Target, the thiamine biosynthesis protein ThiS from Cloacibacillus sp. An23: MRNLKIVLNGEAFDCPDGTTLLGLIRLRGLAPERVAAEAGGAIVRRSDFGSFVLSPGERVELVHFVGGG

Starting antibody Fv: VH: QVQLQQSGPGLVKPSQTLSLTCGISGDSVSKSRVMWNWLRQSPSRGLEWLGRTYLLLLWLNDYAVSMKSRITINPDTSRNQFSLQLNSVTPEDTAVYYCARTTQPNEGNEIKQPLVWGRGTLVTVSS VL: QSVLTQPPSASGTPGQRVTISCSGSSSDIDPDSINWYQQVPGKPPKLLIYYGDKRPSGVSDRFSGSKSGTSASLAISGLQSEDEADYYCEALDFKTYSVVFGGGTKLTVL

A model of the two together, with the target as the first chain:
């Protein structure tokens, strides 16, 4: 079984091998247009979410906008 | 635990810049996955979100479309605070101004304090 | 221009259940993003409900949220005199990425 282990918002997270940042956001049930993301040591532009393939041990930080509250 | 304390002048003349500061205790302005917001409330416009700042690798801002040309929100990490500057004010900018801290809730799970508001500061724009 | 529409007022007697509606003017408002706030005069708003139906720690289970299509509702069961306040809904506007508030509902406890 090909599983990828990453660190998502400071916690271990398992996802399929070949998962993109867009795929990860959708696995979390989030709308990509409401998310700001840091991965690979850089802020990833929203237009690049679908082409950013996660690496083993990738550290991903997601900020999800939920209105003012 | 987290508390926000606002300061700034309560009276501003038209065409000048409105400046407010929000001090933070019990948290760091640089904390990841936390957003620092400014809002205002007036009888004529109700409750309005003005913008936010947050740290994600670098400091980022989101501003209300109606405010983009006049607003700046800046963190001050050394004083653990963040500020609002609103240029070219008119009497329609008279309002109670609030700062607020929002946090990202876990994956639909319960969160204890997703939102903390300051007490509010009345700013009157009048000649 | 996205608008969140609330009734300007609502009323009930102690012990009753009251609902307050919130509906978006367009599909740019996602009801799963709707939050509800209580504001007692002289104080800042307090979060009651987030993500349409979730309740933060410390908020009474007399407050509940629900969602359907492009609208949401706040329900207050077992109405009490201290529930007399203004209530606001709020959501993210996908088109502008701005936070939008409803006009507020003044709840009177008779």
């Amino acid at each position: 079984m090909r599983n990828l282990k990453i660190v998502l918002n400071g916690e271990a997270f398992d996802c399929p091998d070949g998962t993109t940042l867009l795929g990860l956001i959708r696995l979390r049930g989030l709308a990509p247009e409401r998310v700001a993301a840091e991965a690979g040591g850089a802020i990833v532009r929203r237009s690049d979410f679908g082409s950013f393939v996660l690496s083993p041990g990738e550290r991903v930080e997601l900020v999800h906008f939920v209105g003012g509250g | 635990q987290v508390q926000l304390q606002q300061s700034g002048p309560g009276l501003v003349k038209p065409s000048q810049t409105l400046s407010l500061t929000c001090g933070i205790s019990g948290d760091s302005v640089s904390k990841s996955r936390v957003m620092w917001n400014w809002l205002r409330q007036s009888p004529s416009r109700g409750l309005e979100w003005l913008g936010r700042t947050y740290l994600l690798l670098l400091w980022l801002n989101d501003y209300a479309v109606s405010m983009k040309s006049r607003i700046t929100i800046n963190p001050d990490t050394s004083r653990n605070q963040f500020s609002l500057q609103l240029n070219s004010v008119t009497p329609e900018d008279t309002a109670v101004y609030y700062c607020a801290r929002t946090t990202q809730p876990n994956e639909g799970n319960e969160i204890k304090q997703p939102l903390v508001w300051g007490r509010g500061t009345l700013v009157t724009v009048s000649s | 221009q996205s608008v969140l529409t609330q009734p300007p007022s609502a009323s009930g007697t102690p012990g009753q259940r009251v609902t307050i509606s919130c509906s978006g003017s367009s599909s740019d408002i996602d009801p799963d993003s709707i939050n509800w706030y209580q504001q007692v005069p002289g104080k800042p708003p307090k979060l009651l409900i987030y993500y349409g139906d979730k309740r933060p720690s410390g908020v009474s289970d007399r407050f509940s949220g629900s969602k359907s299509g492009t609208s949401a509702s706040l329900a207050i069961s077992g109405l009490q005199s201290e529930d007399e306040a203004d209530y606001y809904c709020e959501a993210l506007d996908f088109k502008t990425y701005s936070v939008v508030f409803g006009g507020g509902t003044k709840l009177t406890v008779l």

The site comprised much of the ThiS segment from R28 to I43, the nearby N9, G10 and F13, and the C-terminal stretch from E61, which ends in H64, F65, V66 and three glycines. Numbering is sequential along each chain; antibody residues are marked VH or VL, and unmarked residues belong to ThiS. All structures and mutation outcomes were computational predictions, not experimental measurements. The starting Fv, the first working design, could not be placed reliably on the target.

## Round 1: CDR-H2 and CDR-L3

With VH L57E and VL Y97Q, the design scored below the start. Neither version had a dependable binding mode, so contacts could not explain the difference. Both mutations were dropped.

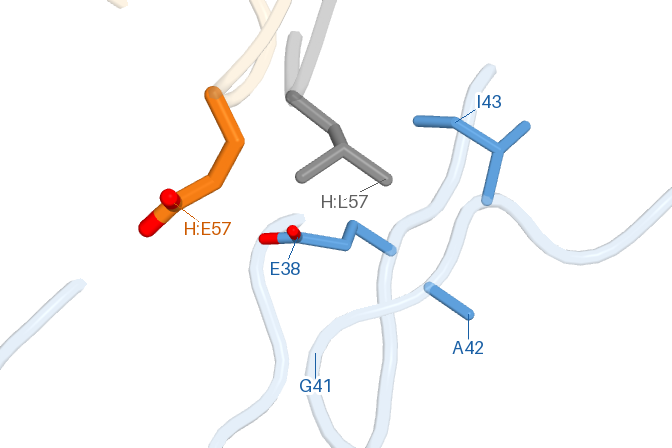
VH L57E near E38, A42 and I43, with the old side chain gray, the new one orange and target residues blue. Each close-up shows one of several predicted models, with close polar atoms joined by dashes; the discussion ignores those that don't recur across predictions.

## Round 2: CDR-H3

VH Q104S and VH N106D had a positive predicted effect and entered the working design. A defined complex emerged, with VH S104 lying against H64 and hydrogen-bonding to its backbone. VH D106 found no consistent partner. The short serine may have let the loop approach the target's main chain, although the pair was not separated.

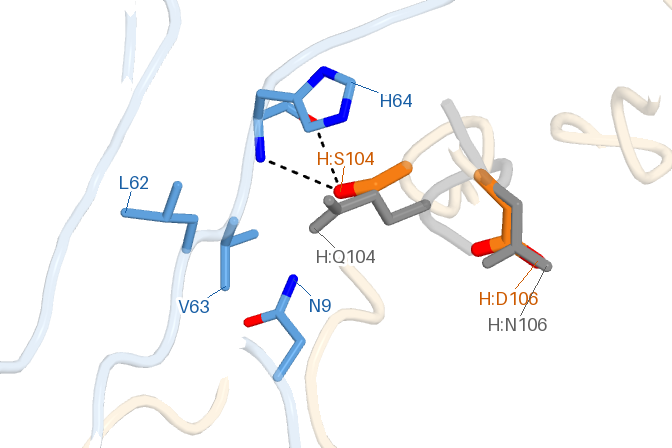
VH Q104S and N106D beside L62, V63 and H64.

## Round 3: Three loops

The combination of VH L56R, VL S33D and VL Y97R was predicted to bind far worse and was discarded. The binding mode became uncertain. VH L56 had covered A36, A37, E38 and V63, a largely nonpolar patch that probably suited arginine poorly. VL S33 had engaged R34, and VL Y97 had touched E33, R46 and F65, where another positive charge might have repelled R46.

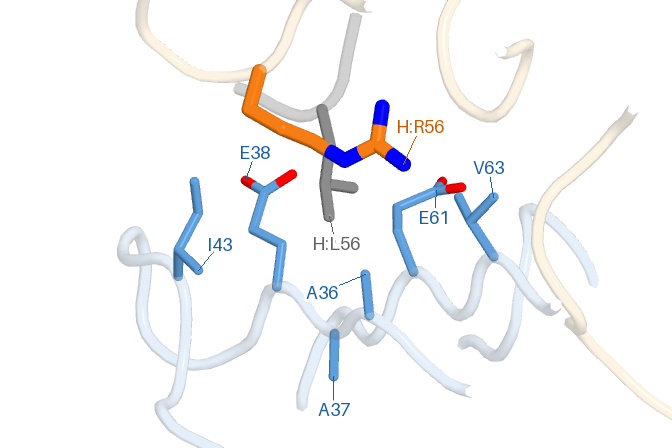
VH L56R, superimposed on the earlier design's pose, near A36, E38, I43 and V63.

## Round 4: CDR-H1 and CDR-L3

VH M35A with VL V99E scored far above the working design, and both were kept. The alanine retained methionine's contact with F65 but gave up V63. The glutamate lay along G67 and G68, whereas valine had only grazed G69.

The target's tail apparently reseated. Hydrogen bonds from VH R52 and VL Y37 disappeared, VH N37 and VH L39 met the terminal glycines, and VH T103 formed a main-chain hydrogen bond with V66. Removing methionine's bulk may have made room for this.

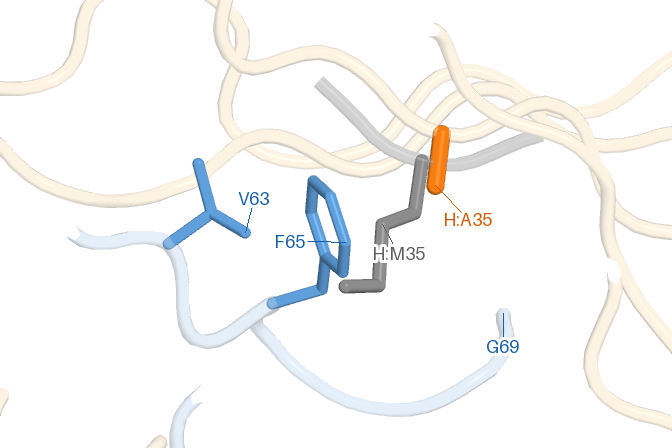
VH M35A next to V63, F65 and G69.

## Round 5: CDR-H3

The predicted effect of VH P105A and VH L115P was positive, and both were carried forward. VH P105 had rested against H64 and V66; alanine instead bonded to H64 backbone to backbone. Proline has no amide hydrogen, so replacing it plausibly allowed this strand-like pairing. VH P115 touched G69 as leucine had, although some other contacts with the glycines lapsed.

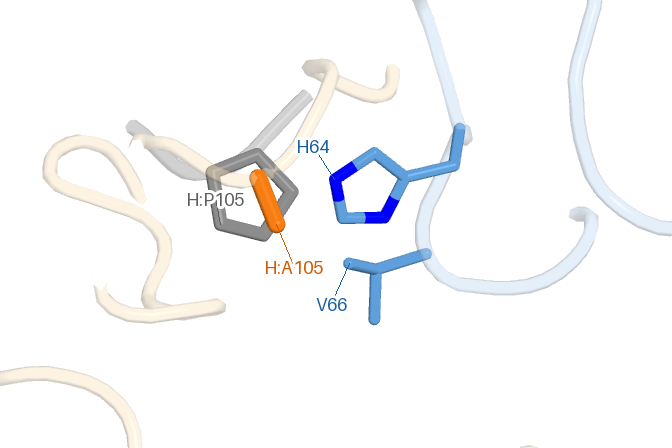
VH P105A alongside H64 and V66.

## Round 6: CDR-H2 and CDR-H3

VH L56I and VH S104F scored far below the working design and were dropped. Isoleucine kept E38, I43 and V63 but missed A36 and A37, perhaps because it branches closer to the backbone. Phenylalanine still touched V63 and F65 but lacked serine's hydrogen bond to H64. New bonds from VH D106 and VL Y51 evidently did not compensate.

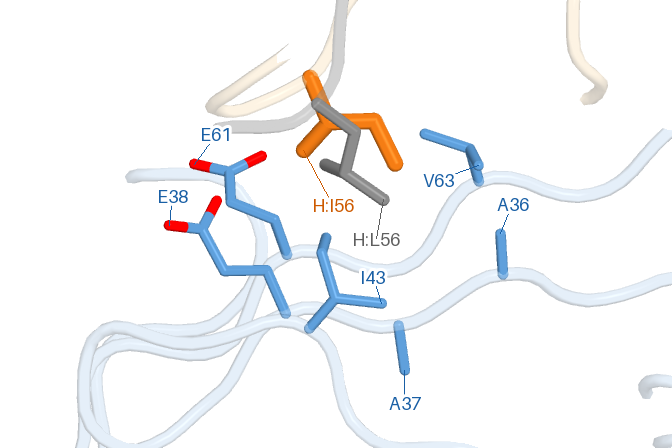
VH L56I among A36, A37, E38, I43 and V63.

## Round 7: CDR-H3, CDR-L2 and CDR-L3

A variant carrying VH E107I, VL D53N and VL Y97G was predicted to bind better and became the working design. VH I107 gave up glutamate's salt bridge with R28 but kept the backbone hydrogen bond and reached F13, suggesting that nonpolar contact could replace the charge pair. VL G97 relinquished E33 and R46, while VL position 53 stayed out of regular contact. Elsewhere, VH R52 and VH N109 gained bonds to the backbones of G67 and R28, respectively. No single mutation could be credited.

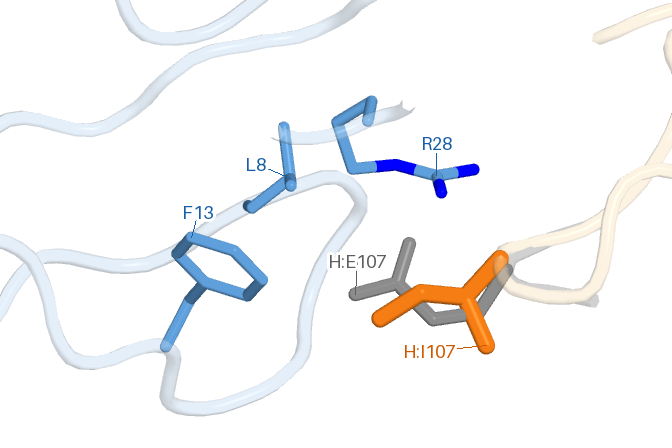
VH E107I near L8, F13 and R28.

## Round 8: CDR-H3

VH T102L and VH I111V had a negative predicted effect and were not kept. Leucine met G67 where threonine had met G69, while valine preserved the contact with V66. The main-chain bond between VH T103 and V66 vanished, as did the touch of VH I107 on F13, suggesting a shifted loop.

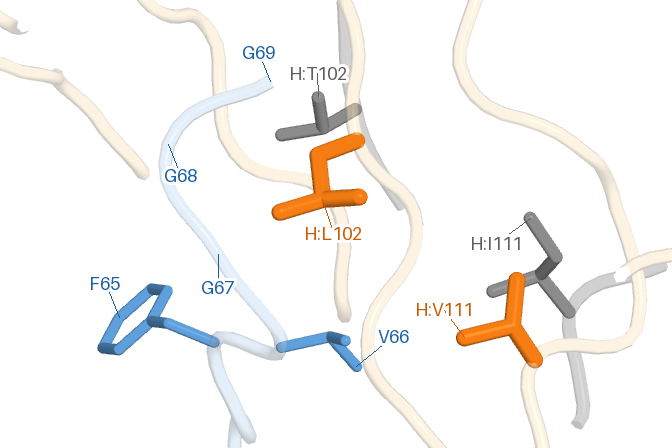
VH T102L and I111V along the tail from F65 to G69.

## Round 9: CDR-H3 and CDR-L1

VH T103V and VL S33D left the prediction essentially unchanged, and the working design stood. Valine maintained the main-chain bond to V66, which needs no side-chain hydroxyl. VL D33 replaced a hydrogen bond to R34 with a salt bridge, but VL D30 lost its own bridge to that arginine, and VH R52 released G67.

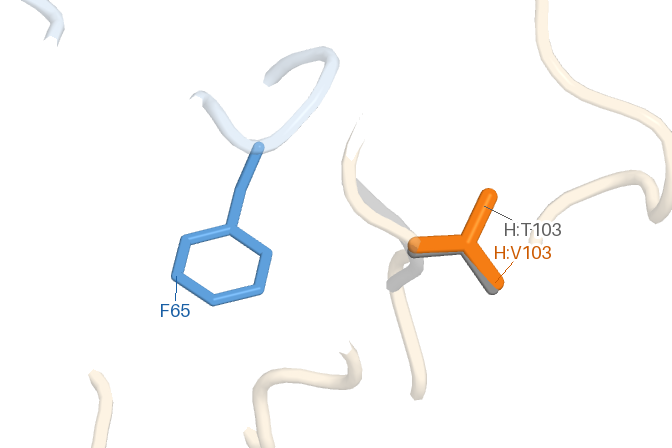
VH T103V beside F65.

## Round 10: CDR-H2 and CDR-H3

Together, VH Y54F, VH I107P and VH N109G were predicted to bind worse and were discarded. Phenylalanine reproduced tyrosine's contacts with A36 and F65. Proline lost F13 and the backbone bond to R28, and glycine lost asparagine's bond to R28, so the cost probably lay in CDR-H3.

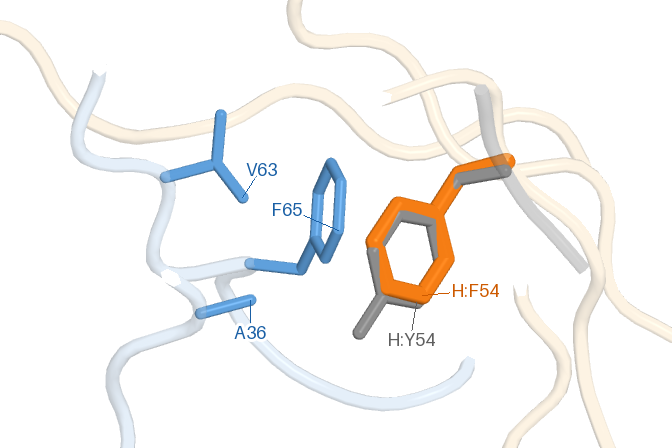
VH Y54F near A36, V63 and F65.

## Round 11: CDR-H3 and CDR-L1

The design with VH T103V, VL S33D and VL I34V scored about level and was not adopted. The V66 bond survived, and VL D33 again took over the R34 salt bridge from VL D30. Neither residue at VL position 34 consistently touched ThiS.

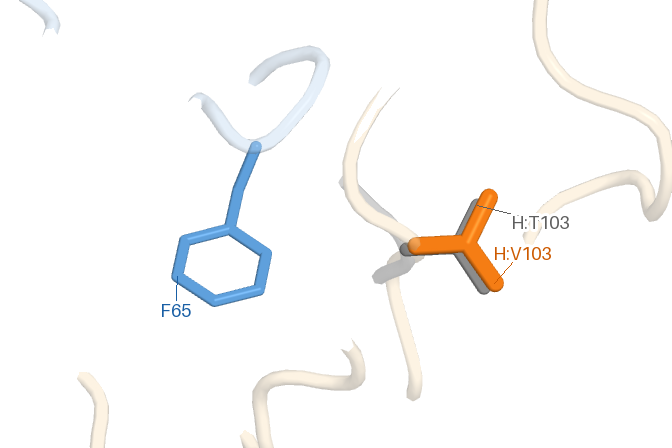
VH T103V and the neighboring F65.

## Round 12: CDR-L1 and CDR-L3

VL S33D, VL F94K and VL K95S had a neutral predicted effect and were set aside. The aspartate paired with R34. VL K94 touched E33 without forming a salt bridge and lost phenylalanine's contact with A31, while VL position 95 had no regular partner either way.

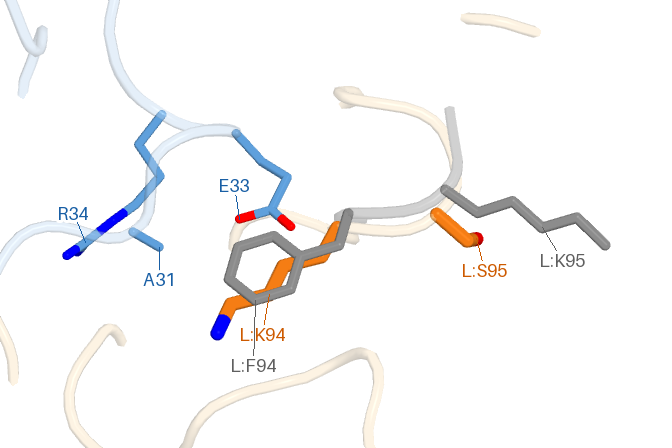
VL F94K and K95S near A31, E33 and R34.

## Round 13: CDR-H3

With VH S104D, VH I107E and VH P115I, predicted binding was far worse, and none was retained. Aspartate hydrogen-bonded to H64 but lost serine's link to its backbone and the contacts with V63 and F65, nonpolar neighbors unlikely to favor a charge. The restored glutamate engaged neither F13 nor R28, and VH N109 also released R28. VH I115 still touched G69.

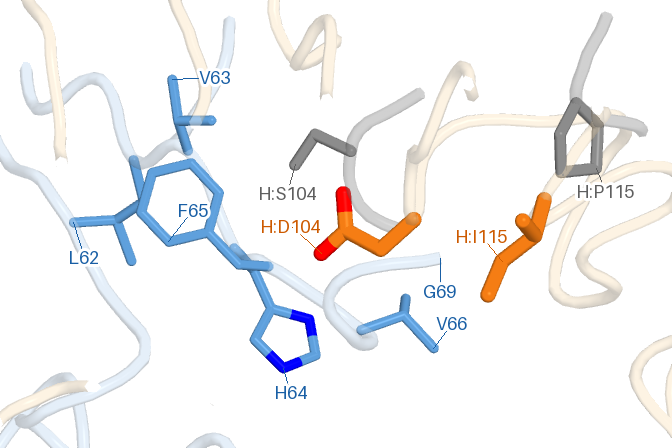
VH S104D and P115I near V63, H64, F65 and G69.

## Round 14: CDR-H1 and CDR-H2

VH R33Y and VH L58I made little predicted difference, so the working design remained. Arginine had bonded to the N9 backbone and formed a salt bridge with E61. Tyrosine hydrogen-bonded to E61 and lay against N9 and V63, apparently an even trade. VH I58 sat more fully against I43.

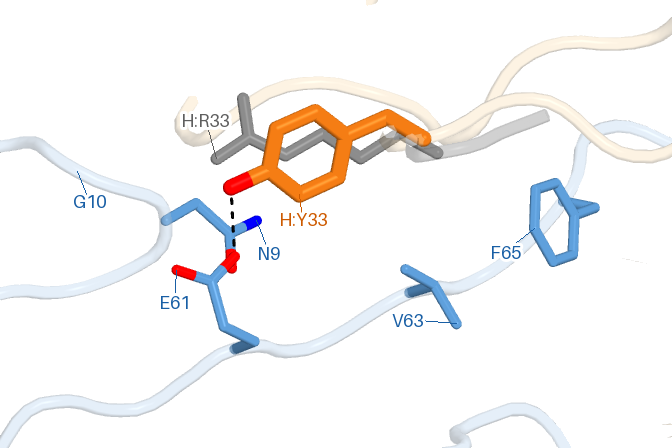
VH R33Y beside N9, E61 and V63.

## Round 15: CDR-H3

The predicted effect of VH S104Q and VH N109Y was strongly negative, and both were dropped. Glutamine touched V63 and H64 but lost F65 and the bond to the H64 backbone. Tyrosine added contacts with G29, L30 and H64, yet VH I107 lost F13 and its bond to R28. The larger side chains may have displaced the loop.

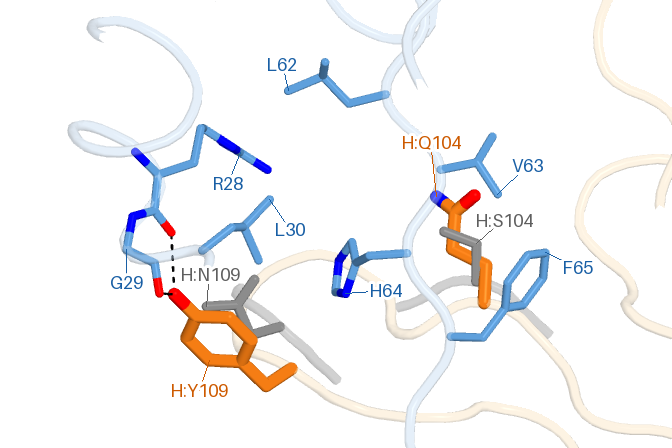
VH S104Q and N109Y near R28, G29, L30, V63 and H64.

## Round 16: CDR-H2 and CDR-H3

VH L56V, VH L57S and VH A100L scored below the working design and were discarded. Valine retained only I43, and serine merely brushed E38 and I43, where VH L57 had covered both along with A42. The shorter side chains probably left this surface underfilled, despite VH L100 settling against G69.

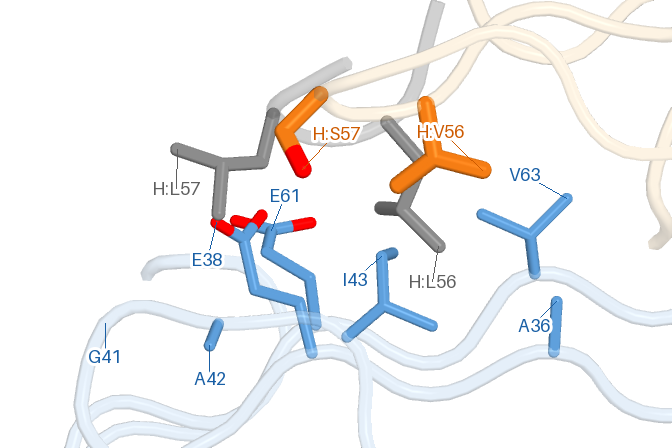
VH L56V and L57S over A36, E38, A42 and I43.

## Round 17: CDR-H2 and CDR-H3

Paired with VH D106T, VH L56V was predicted to bind far worse, and neither was kept. Valine reached I43 and V63 but missed A36, A37 and E38. VH position 106 remained peripheral, yet the VH T103 bond to V66 and the VH I107 contact with F13 were lost, hinting at an indirect effect on CDR-H3.

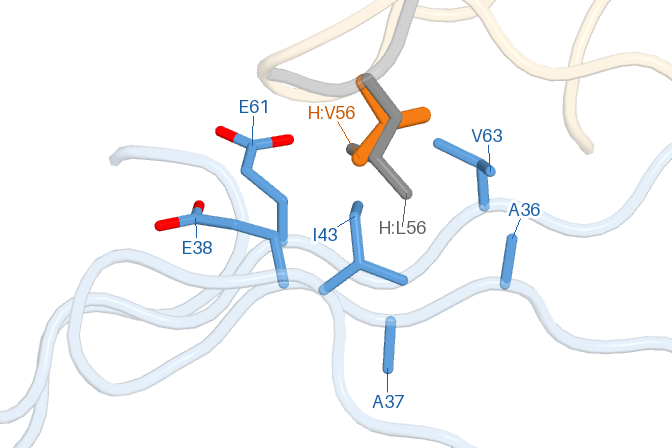
VH L56V near A36, A37, E38, I43 and V63.

## Round 18: CDR-H3 and CDR-L3

VH T103I, VH A105S and VL E99T scored far below the working design and were dropped. Serine preserved the main-chain bond to H64, but isoleucine, bulkier than threonine or valine, lost the one to V66. VL T99 met G69 instead of G67, and VH W49 and VH R52 also switched to G69, suggesting that the tail had slipped.

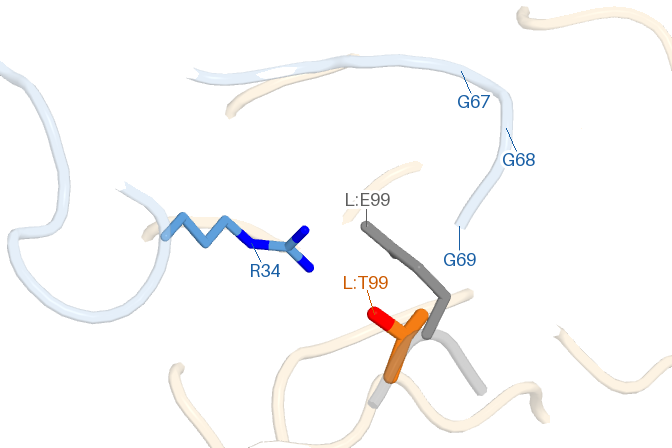
VL E99T near R34, G67, G68 and G69.

## The resulting design

The round 7 design was best overall, scoring far above the start with a confidently modelled interface. It carried VH M35A, Q104S, P105A, N106D, E107I and L115P, with VL D53N, Y97G and V99E.

Final sequence: VH: QVQLQQSGPGLVKPSQTLSLTCGISGDSVSKSRVAWNWLRQSPSRGLEWLGRTYLLLLWLNDYAVSMKSRITINPDTSRNQFSLQLNSVTPEDTAVYYCARTTSADIGNEIKQPPVWGRGTLVTVSS VL: QSVLTQPPSASGTPGQRVTISCSGSSSDIDPDSINWYQQVPGKPPKLLIYYGNKRPSGVSDRFSGSKSGTSASLAISGLQSEDEADYYCEALDFKTGSEVFGGGTKLTVL

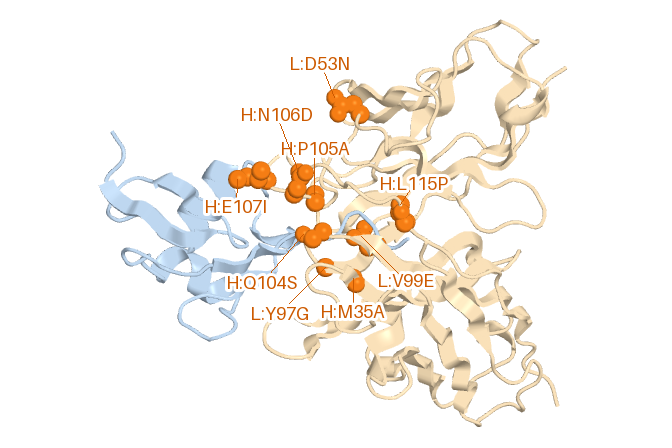
The final complex, with ThiS pale blue, the Fv pale orange and side chains that differ from the start as orange spheres.

The predictions favored a binder that held the ThiS tail between VH and VL and paired CDR-H3 with the backbones of H64 and V66. This went with threonine or valine at VH 103, serine at VH 104 and alanine at VH 105. Around the tail, alanine at VH 35 lay against F65 and glutamate at VL 99 against G67. Leucines at VH 56 and 57 covered the surface around A36, E38 and I43, while isoleucine at VH 107 and asparagine at VH 109 held the F13 and R28 region.

The edges near R34 and E61 tolerated several side chains without a predicted gain. Although mutations were always tested in groups, the predictions argued against larger or charged residues at VH 104, charged or beta-branched residues at VH 56, and added bulk that disturbed the main-chain pairing with the tail.